User: The target is a DUF732 domain-containing protein from Mycobacterium asiaticum.

Target sequence: MTLQDHNYTKWLSESGVNYQGRVSTQWMIDQAHTTCSMLDQDPTPATYQATMARLVGGPGNFTQQEAKSTVYAAIQTYCHNHISLVFG

Starting nanobody, numbered sequentially: QVQLVESGGGLVQAGGSLRLSCAASGFTSSNDLMRWYRQAPGKEREWVAAIVGVDGSTYYADSVKGRFTISRDNAKNTVYLQMNSLKPEDTAVYYCNVFGSPGGGLMTDYWGQGTQVTVSA

All structures and binding outcomes here are predictions from modeled complexes, not measurements.

The first variant combines D55→L in CDR2 with L106→H in CDR3. D55 grazes the target's H80, while L106 packs against its V17, Q65 and E66. Is this an upgrade?

Advisor: No, a large predicted downgrade, so the starting design remains the reference. No reliable pose emerges. Losing leucine's nonpolar packing may matter, but the two substitutions cannot be separated.

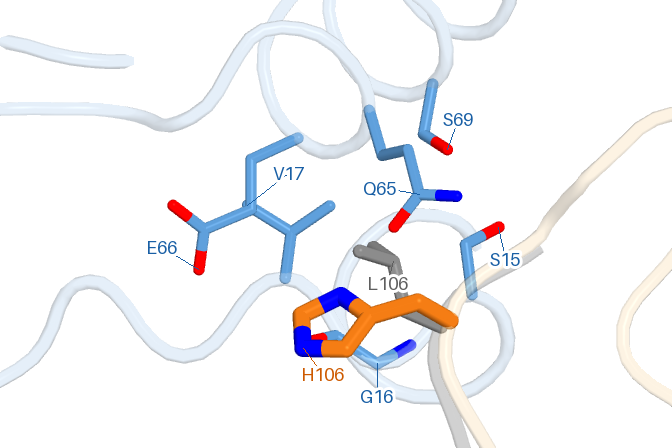
L106→H near target V17, Q65 and E66, with the old side chain gray, the new one orange and target residues blue. Throughout, dashed lines are the polar contacts of just the one model drawn; some don't hold up in repeat predictions, and the text doesn't count them.

User: F99 in CDR3 rests against the target's K68, S69 and Y72. Would F99→Y bind better or worse than the reference?

Advisor: Worse, by prediction. Tyrosine keeps the K68 and Y72 packing and hydrogen-bonds to S69, but binder M107 loses contact with Y72. The new bonds may not repay the cost of burying a hydroxyl.

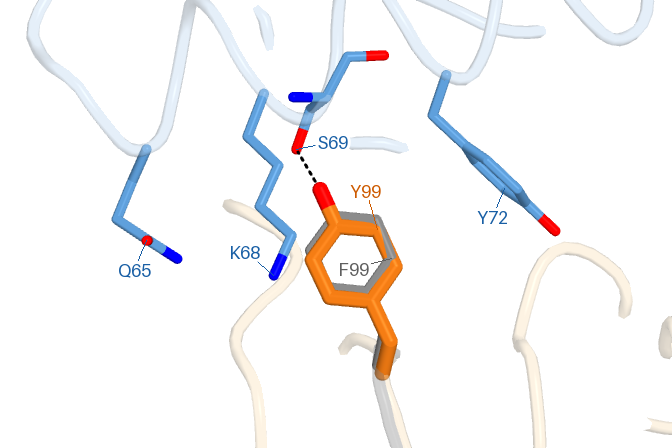
F99→Y with target K68, S69 and Y72.

User: R35 in CDR1 lies near the target's K68, packs on F87 and hydrogen-bonds to the V86 and F87 backbone. G105 in CDR3 skims target E14, S15 and G16. What is the expected effect of R35→F with G105→S?

Advisor: They are expected to diminish binding greatly, and the model finds no dependable pose. Phenylalanine cannot make arginine's hydrogen bonds, and serine restricts a flexible loop position; either could be responsible.

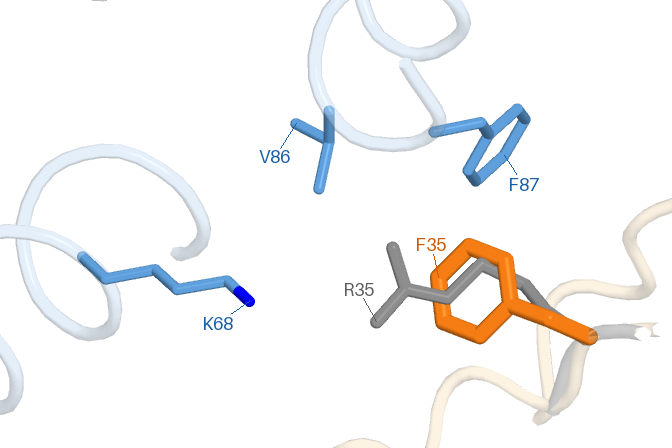
R35→F with target K68, V86 and F87.

User: G105 only brushes the target, whereas L106 sits on its V17, Q65 and E66. With G105→R and L106→G, would the complex be more or less stable?

Advisor: Much less stable, in the prediction. R105 forms a salt bridge with target E66 but approaches the positive R22, and G106 makes backbone hydrogen bonds with S15 and G16. These gains probably fail to offset the repulsion and the missing leucine.

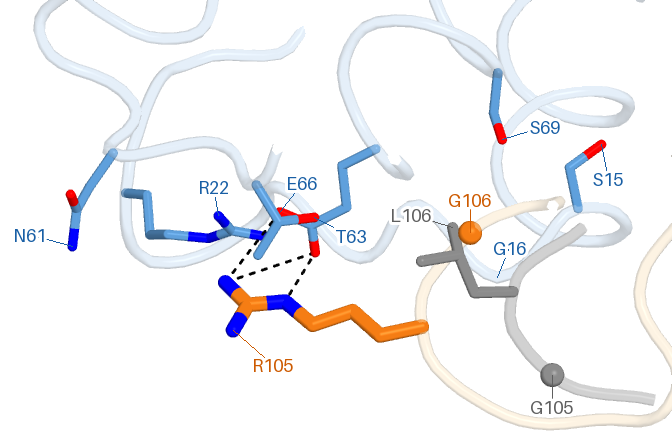
G105→R and L106→G with target S15, G16, R22 and E66.

User: D55 has just a glancing contact with target H80. Is D55→S alone an upgrade?

Advisor: No, a predicted downgrade. Serine makes no lasting contact, and target F87 loses a hydrogen bond from binder R35 and packing from V52. Aspartate may help indirectly by shaping CDR2.

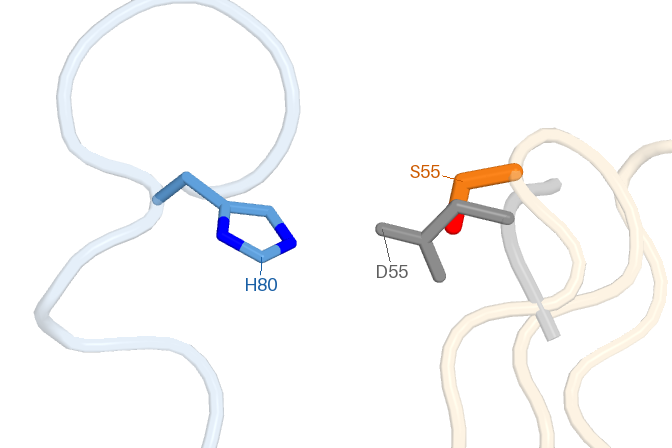
D55→S with target H80.

User: In CDR3, G105 skims target E14 through G16, and T108 grazes Q65. Would G105→P with T108→S bind better or worse?

Advisor: Worse than the reference, as modeled. P105 gains a backbone hydrogen bond with target G16, binder L106 also packs there, and S108 still grazes Q65. The contacts do not explain the decline.

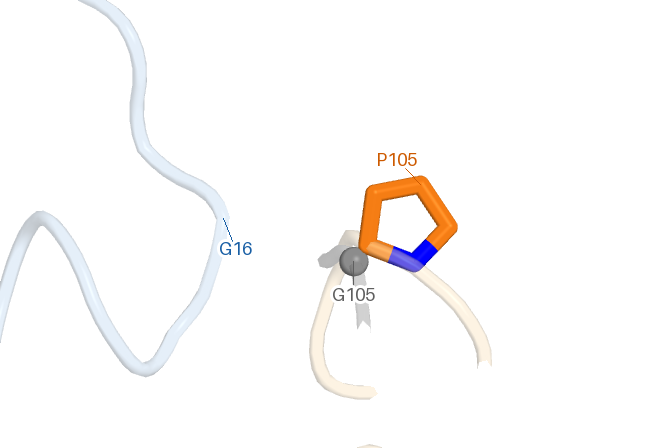
G105→P with target G16.

User: N31 in CDR1 packs on target W11, and V52 in CDR2 on F87. What should N31→M with V52→R do to binding?

Advisor: They are expected to enhance it, and this variant becomes the reference. M31 covers target W11, E14 and S15. R52 gives up F87 and hydrogen-bonds to Y72, Q76 and H80, although binder L33 and M107 lose their Y72 packing. Both longer side chains plausibly help by reaching more of the surface, but this variant cannot divide the credit.

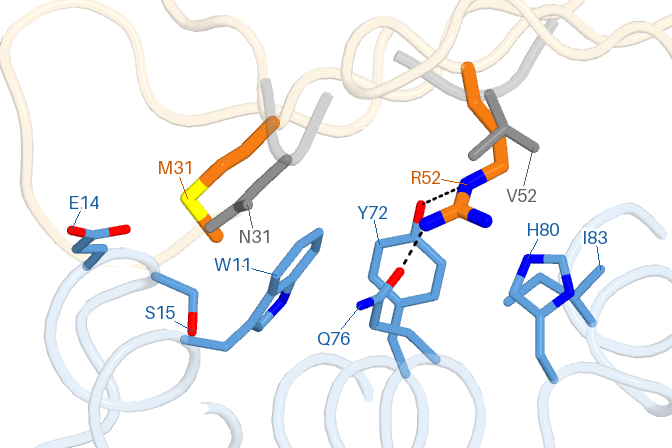
N31→M and V52→R with target W11, E14, S15, Y72, Q76 and H80.

User: R35 began with contacts to target V86 and F87, close to the like-charged K68. Would R35→K make the complex more or less stable?

Advisor: More stable, by prediction, so K35 joins M31 and R52 in the reference. Lysine drops those contacts and remains near K68. However, binder L33 regains target Y72, and binder Y59 hydrogen-bonds to H80. The smaller side chain may let its neighbors settle more favorably.

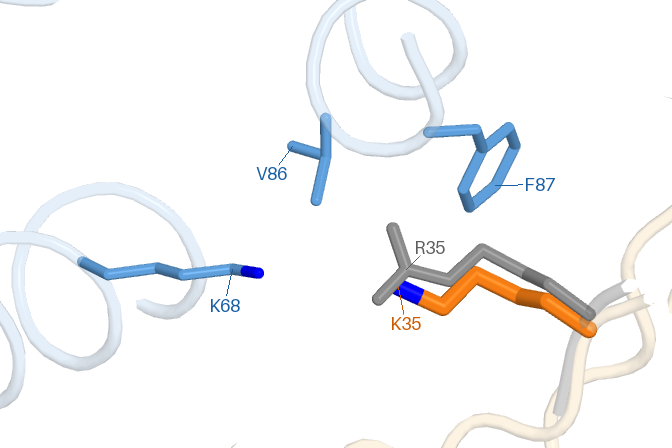
R35→K with target K68, V86 and F87.

User: L33 in CDR1 packs against target Y72 and F87, and D109 in CDR3 forms a salt bridge with K68. Is L33→W with D109→Y an upgrade?

Advisor: No, a steep predicted downgrade, with no trustworthy pose. Tryptophan may crowd the two target rings, while tyrosine removes the charge that pairs with K68. Their separate effects are unknown.

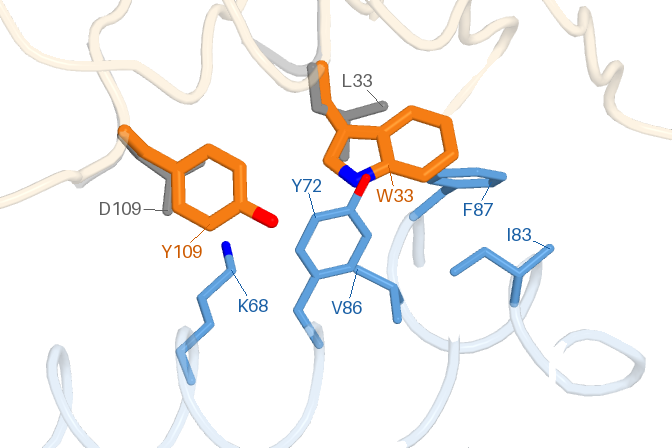
L33→W and D109→Y laid onto the earlier design's pose, with target K68, Y72 and F87.

User: A50 in CDR2 touches target F87. Would A50→I bind better or worse?

Advisor: Far worse than the reference, according to the model. Isoleucine still packs on F87, but binder Y37 loses its hydrogen bond to the F87 backbone, and Y59 its bond to H80. The branched bulk probably keeps F87 from seating properly.

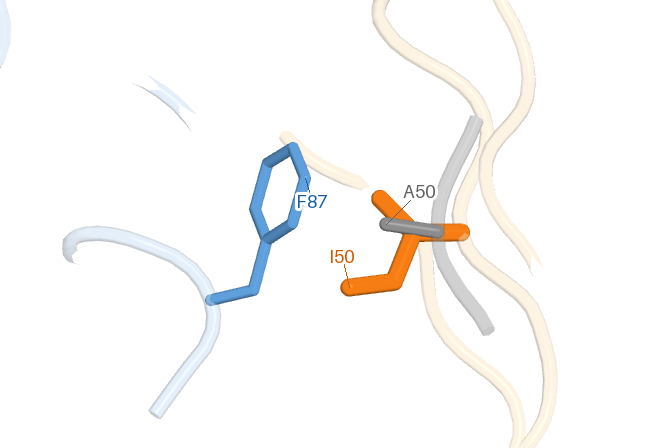
A50→I with target F87.

User: R52 hydrogen-bonds to target Y72, Q76 and H80, and T108 packs on Q65. What is the expected effect of R52→F with T108→R?

Advisor: They are expected to weaken binding sharply. F52 packs on target Y72, I83 and F87, R108 hardly reaches Q65, and binder Y59 loses its H80 bond. Trading a polar network for hydrophobic contact looks costly, though the substitution at 108 may contribute.

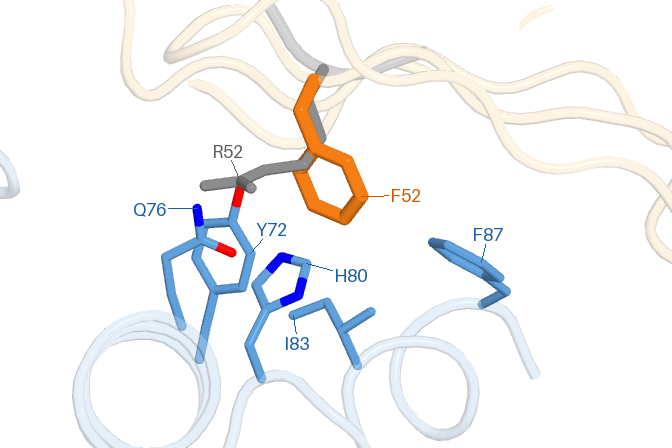
R52→F with target Y72, Q76, H80, I83 and F87.

User: M31 lies across target W11, E14 and S15, and F99 across K68, S69 and Y72. With M31→H and F99→L, is the complex more or less stable?

Advisor: Much less stable, as computed. H31 leaves S15, keeps W11 and E14, and adds hydrogen bonds to E14 and Y72. L99 retains only Y72, to which binder R52 no longer bonds. Reduced packing at either position could account for the loss.

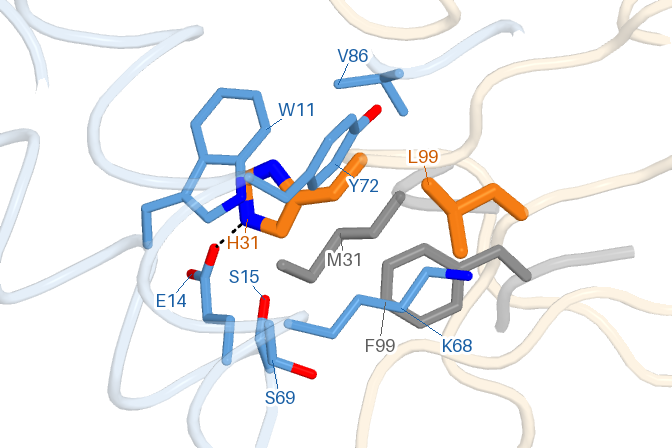
M31→H and F99→L with target W11, E14, S15, K68, S69 and Y72.

User: Is F99→I an upgrade on the ring that spans target K68, S69 and Y72?

Advisor: No, a major predicted downgrade. Isoleucine reaches only Y72. Binder D32 picks up target W11 and Y72, while M31 loses all its packing. A compact branched side chain apparently cannot replace the flat ring, and CDR1 seems to shift as well.

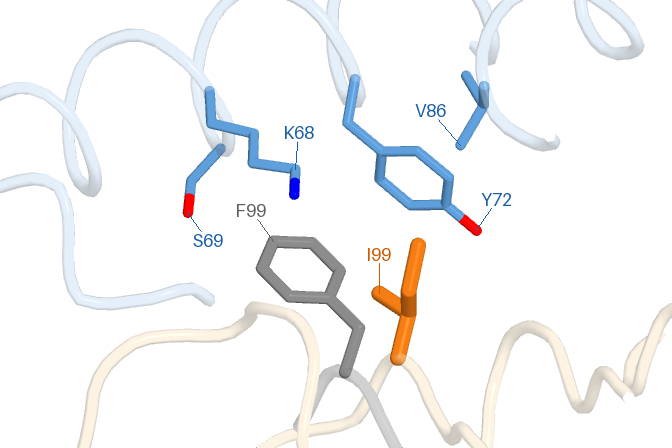
F99→I with target K68, S69 and Y72.

User: Y59 in CDR2 hydrogen-bonds to target H80 and packs on H80, I83 and F87, while D109 pairs with K68. Would Y59→G with D109→F bind better or worse?

Advisor: The prediction is far worse than the reference, without a convincing pose. Removing a broad aromatic contact and a salt bridge together probably leaves too little support, but neither can be singled out.

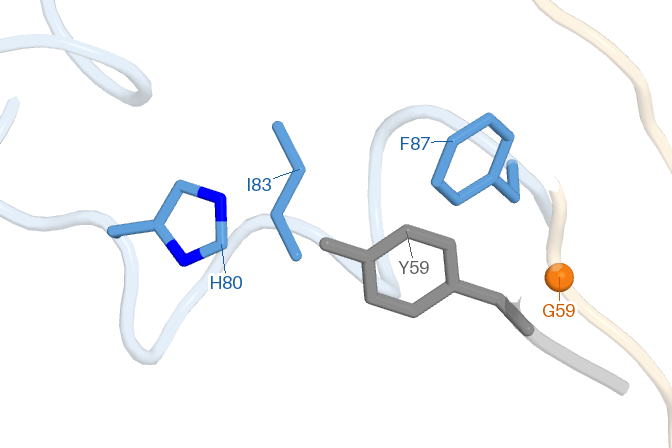
Y59→G with target H80, I83 and F87.

User: M31→N restores the starting residue where methionine contacts target W11, E14 and S15. What effect is expected?

Advisor: It is expected to diminish binding substantially. Asparagine keeps W11 and hydrogen-bonds to E14, but the E14 and S15 packing disappears, as does binder R52's bond to H80. This isolates methionine's value in the current reference, probably because its coverage is worth more than one hydrogen bond.

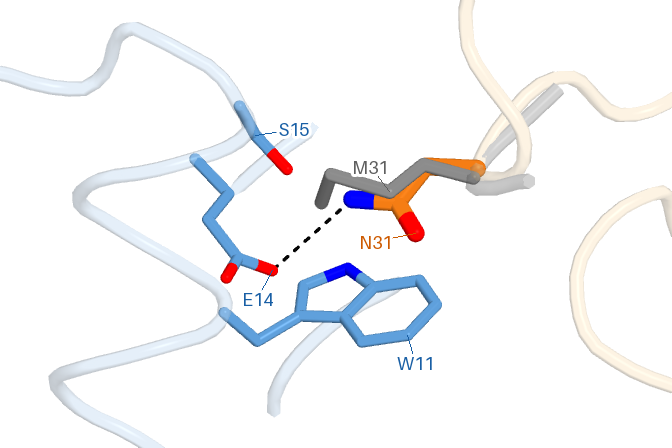
M31→N with target W11, E14 and S15.

User: If F99→L went in by itself, replacing the ring against target K68, S69 and Y72, would the complex be more or less stable?

Advisor: Far less stable, in the model. Leucine again touches only Y72, and binder R52 again loses its bond there. This substitution suffices for a large drop, so the earlier pairing says little about H31. Hydrophobicity without the ring's shape seems insufficient.

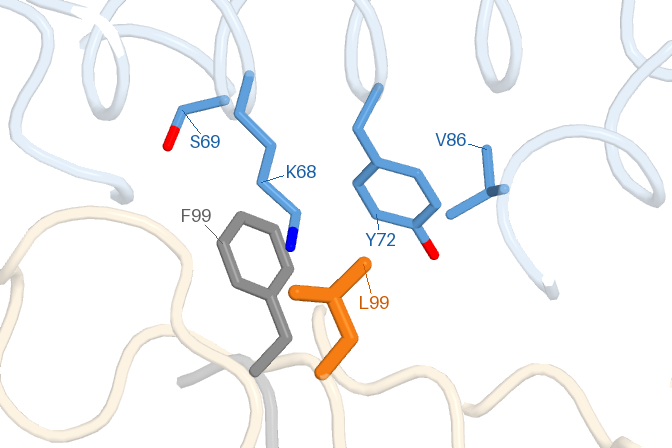
F99→L with target K68, S69 and Y72.

User: Is M31→F an upgrade at the contact with target W11, E14 and S15?

Advisor: No, a large predicted downgrade. Phenylalanine holds no consistent target contact, although binder K35 now packs on F87. The rigid ring probably cannot follow this surface as flexible methionine does.

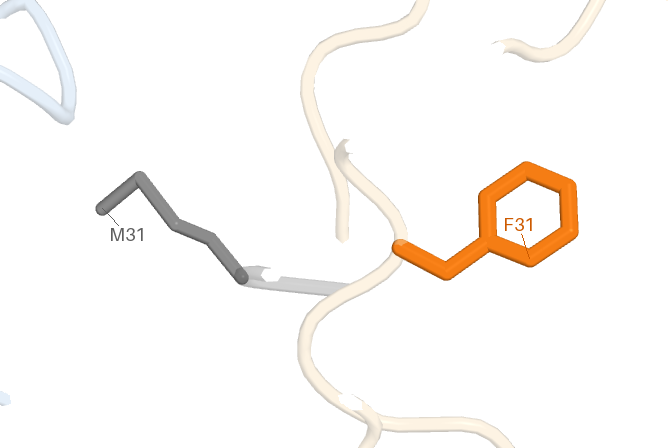
M31→F, with the old binder laid onto the new pose and no target residue close enough to draw.

User: Y59 packs on target H80, I83 and F87 and hydrogen-bonds to H80. Would Y59→L bind better or worse?

Advisor: Much worse than the reference, by prediction. Leucine contacts S84 and F87 but loses H80 and I83. Binder K35 gains bonds to the V86 and F87 backbone, while R52 loses its Y72 bond. Tyrosine's reach and hydroxyl both seem useful here.

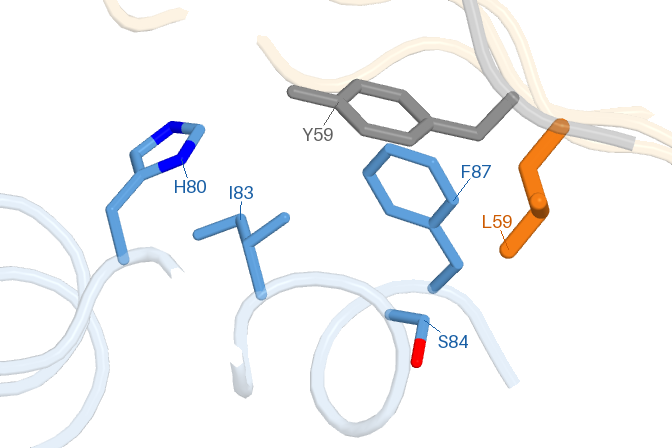
Y59→L with target H80, I83, S84 and F87.

User: Y59 spans target H80, I83 and F87, whereas G105 just brushes S15 and G16. What is the expected effect of Y59→P with G105→T?

Advisor: They are expected to diminish binding. P59 keeps only F87, and T105 remains peripheral. Binder R52 gains packing on I83 and F87, which may partly compensate. Losing tyrosine's contacts is the likelier cause, though threonine's effect is not isolated.

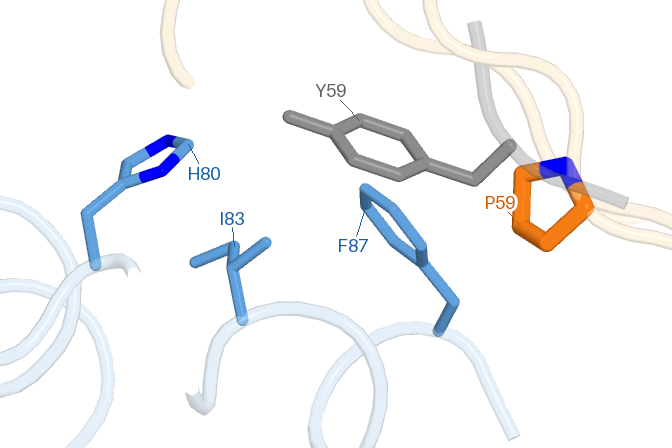
Y59→P with target H80, I83 and F87.

User: Which design is best overall, and what does this target want from a binder?

Advisor: The best carries N31→M, R35→K and V52→R. It has a confidently modeled interface and is predicted to bind far better than the starting nanobody.

Final sequence: QVQLVESGGGLVQAGGSLRLSCAASGFTSSMDLMKWYRQAPGKEREWVAAIRGVDGSTYYADSVKGRFTISRDNAKNTVYLQMNSLKPEDTAVYYCNVFGSPGGGLMTDYWGQGTQVTVSA

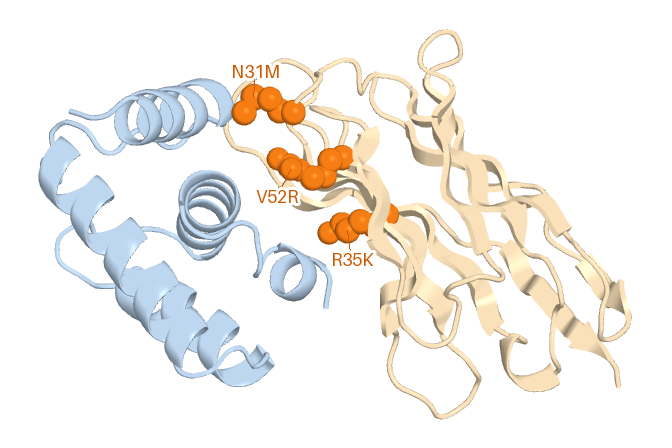
The final complex, target pale blue and binder pale orange, with side chains that differ from the start as orange spheres.

The predictions favor flexible methionine at binder position 31, across target W11, E14 and S15, and plain phenylalanine at 99, against K68, S69 and Y72. Around target F87 they favor a close fit from binder L33, Y37, W47 and a small A50, with lysine preferred to arginine at 35. The target's polar groups on Y72, Q76 and H80 appear to suit arginine at 52, supported by tyrosine at 59, which bonds to H80 and covers I83 and F87.

Keeping D55 is also favored. The leucine at 106, the D109 salt bridge to target K68 and the glycine at 105 look worth retaining, although, like L33 and R52, they are replaced only in paired substitutions.

The predictions argue against extra bulk at 50, a phenyl ring or asparagine at 31, and smaller aliphatic side chains at 59 or 99. They also discourage trading established packing for a new hydrogen bond or salt bridge, since several variants gain one and still fare worse.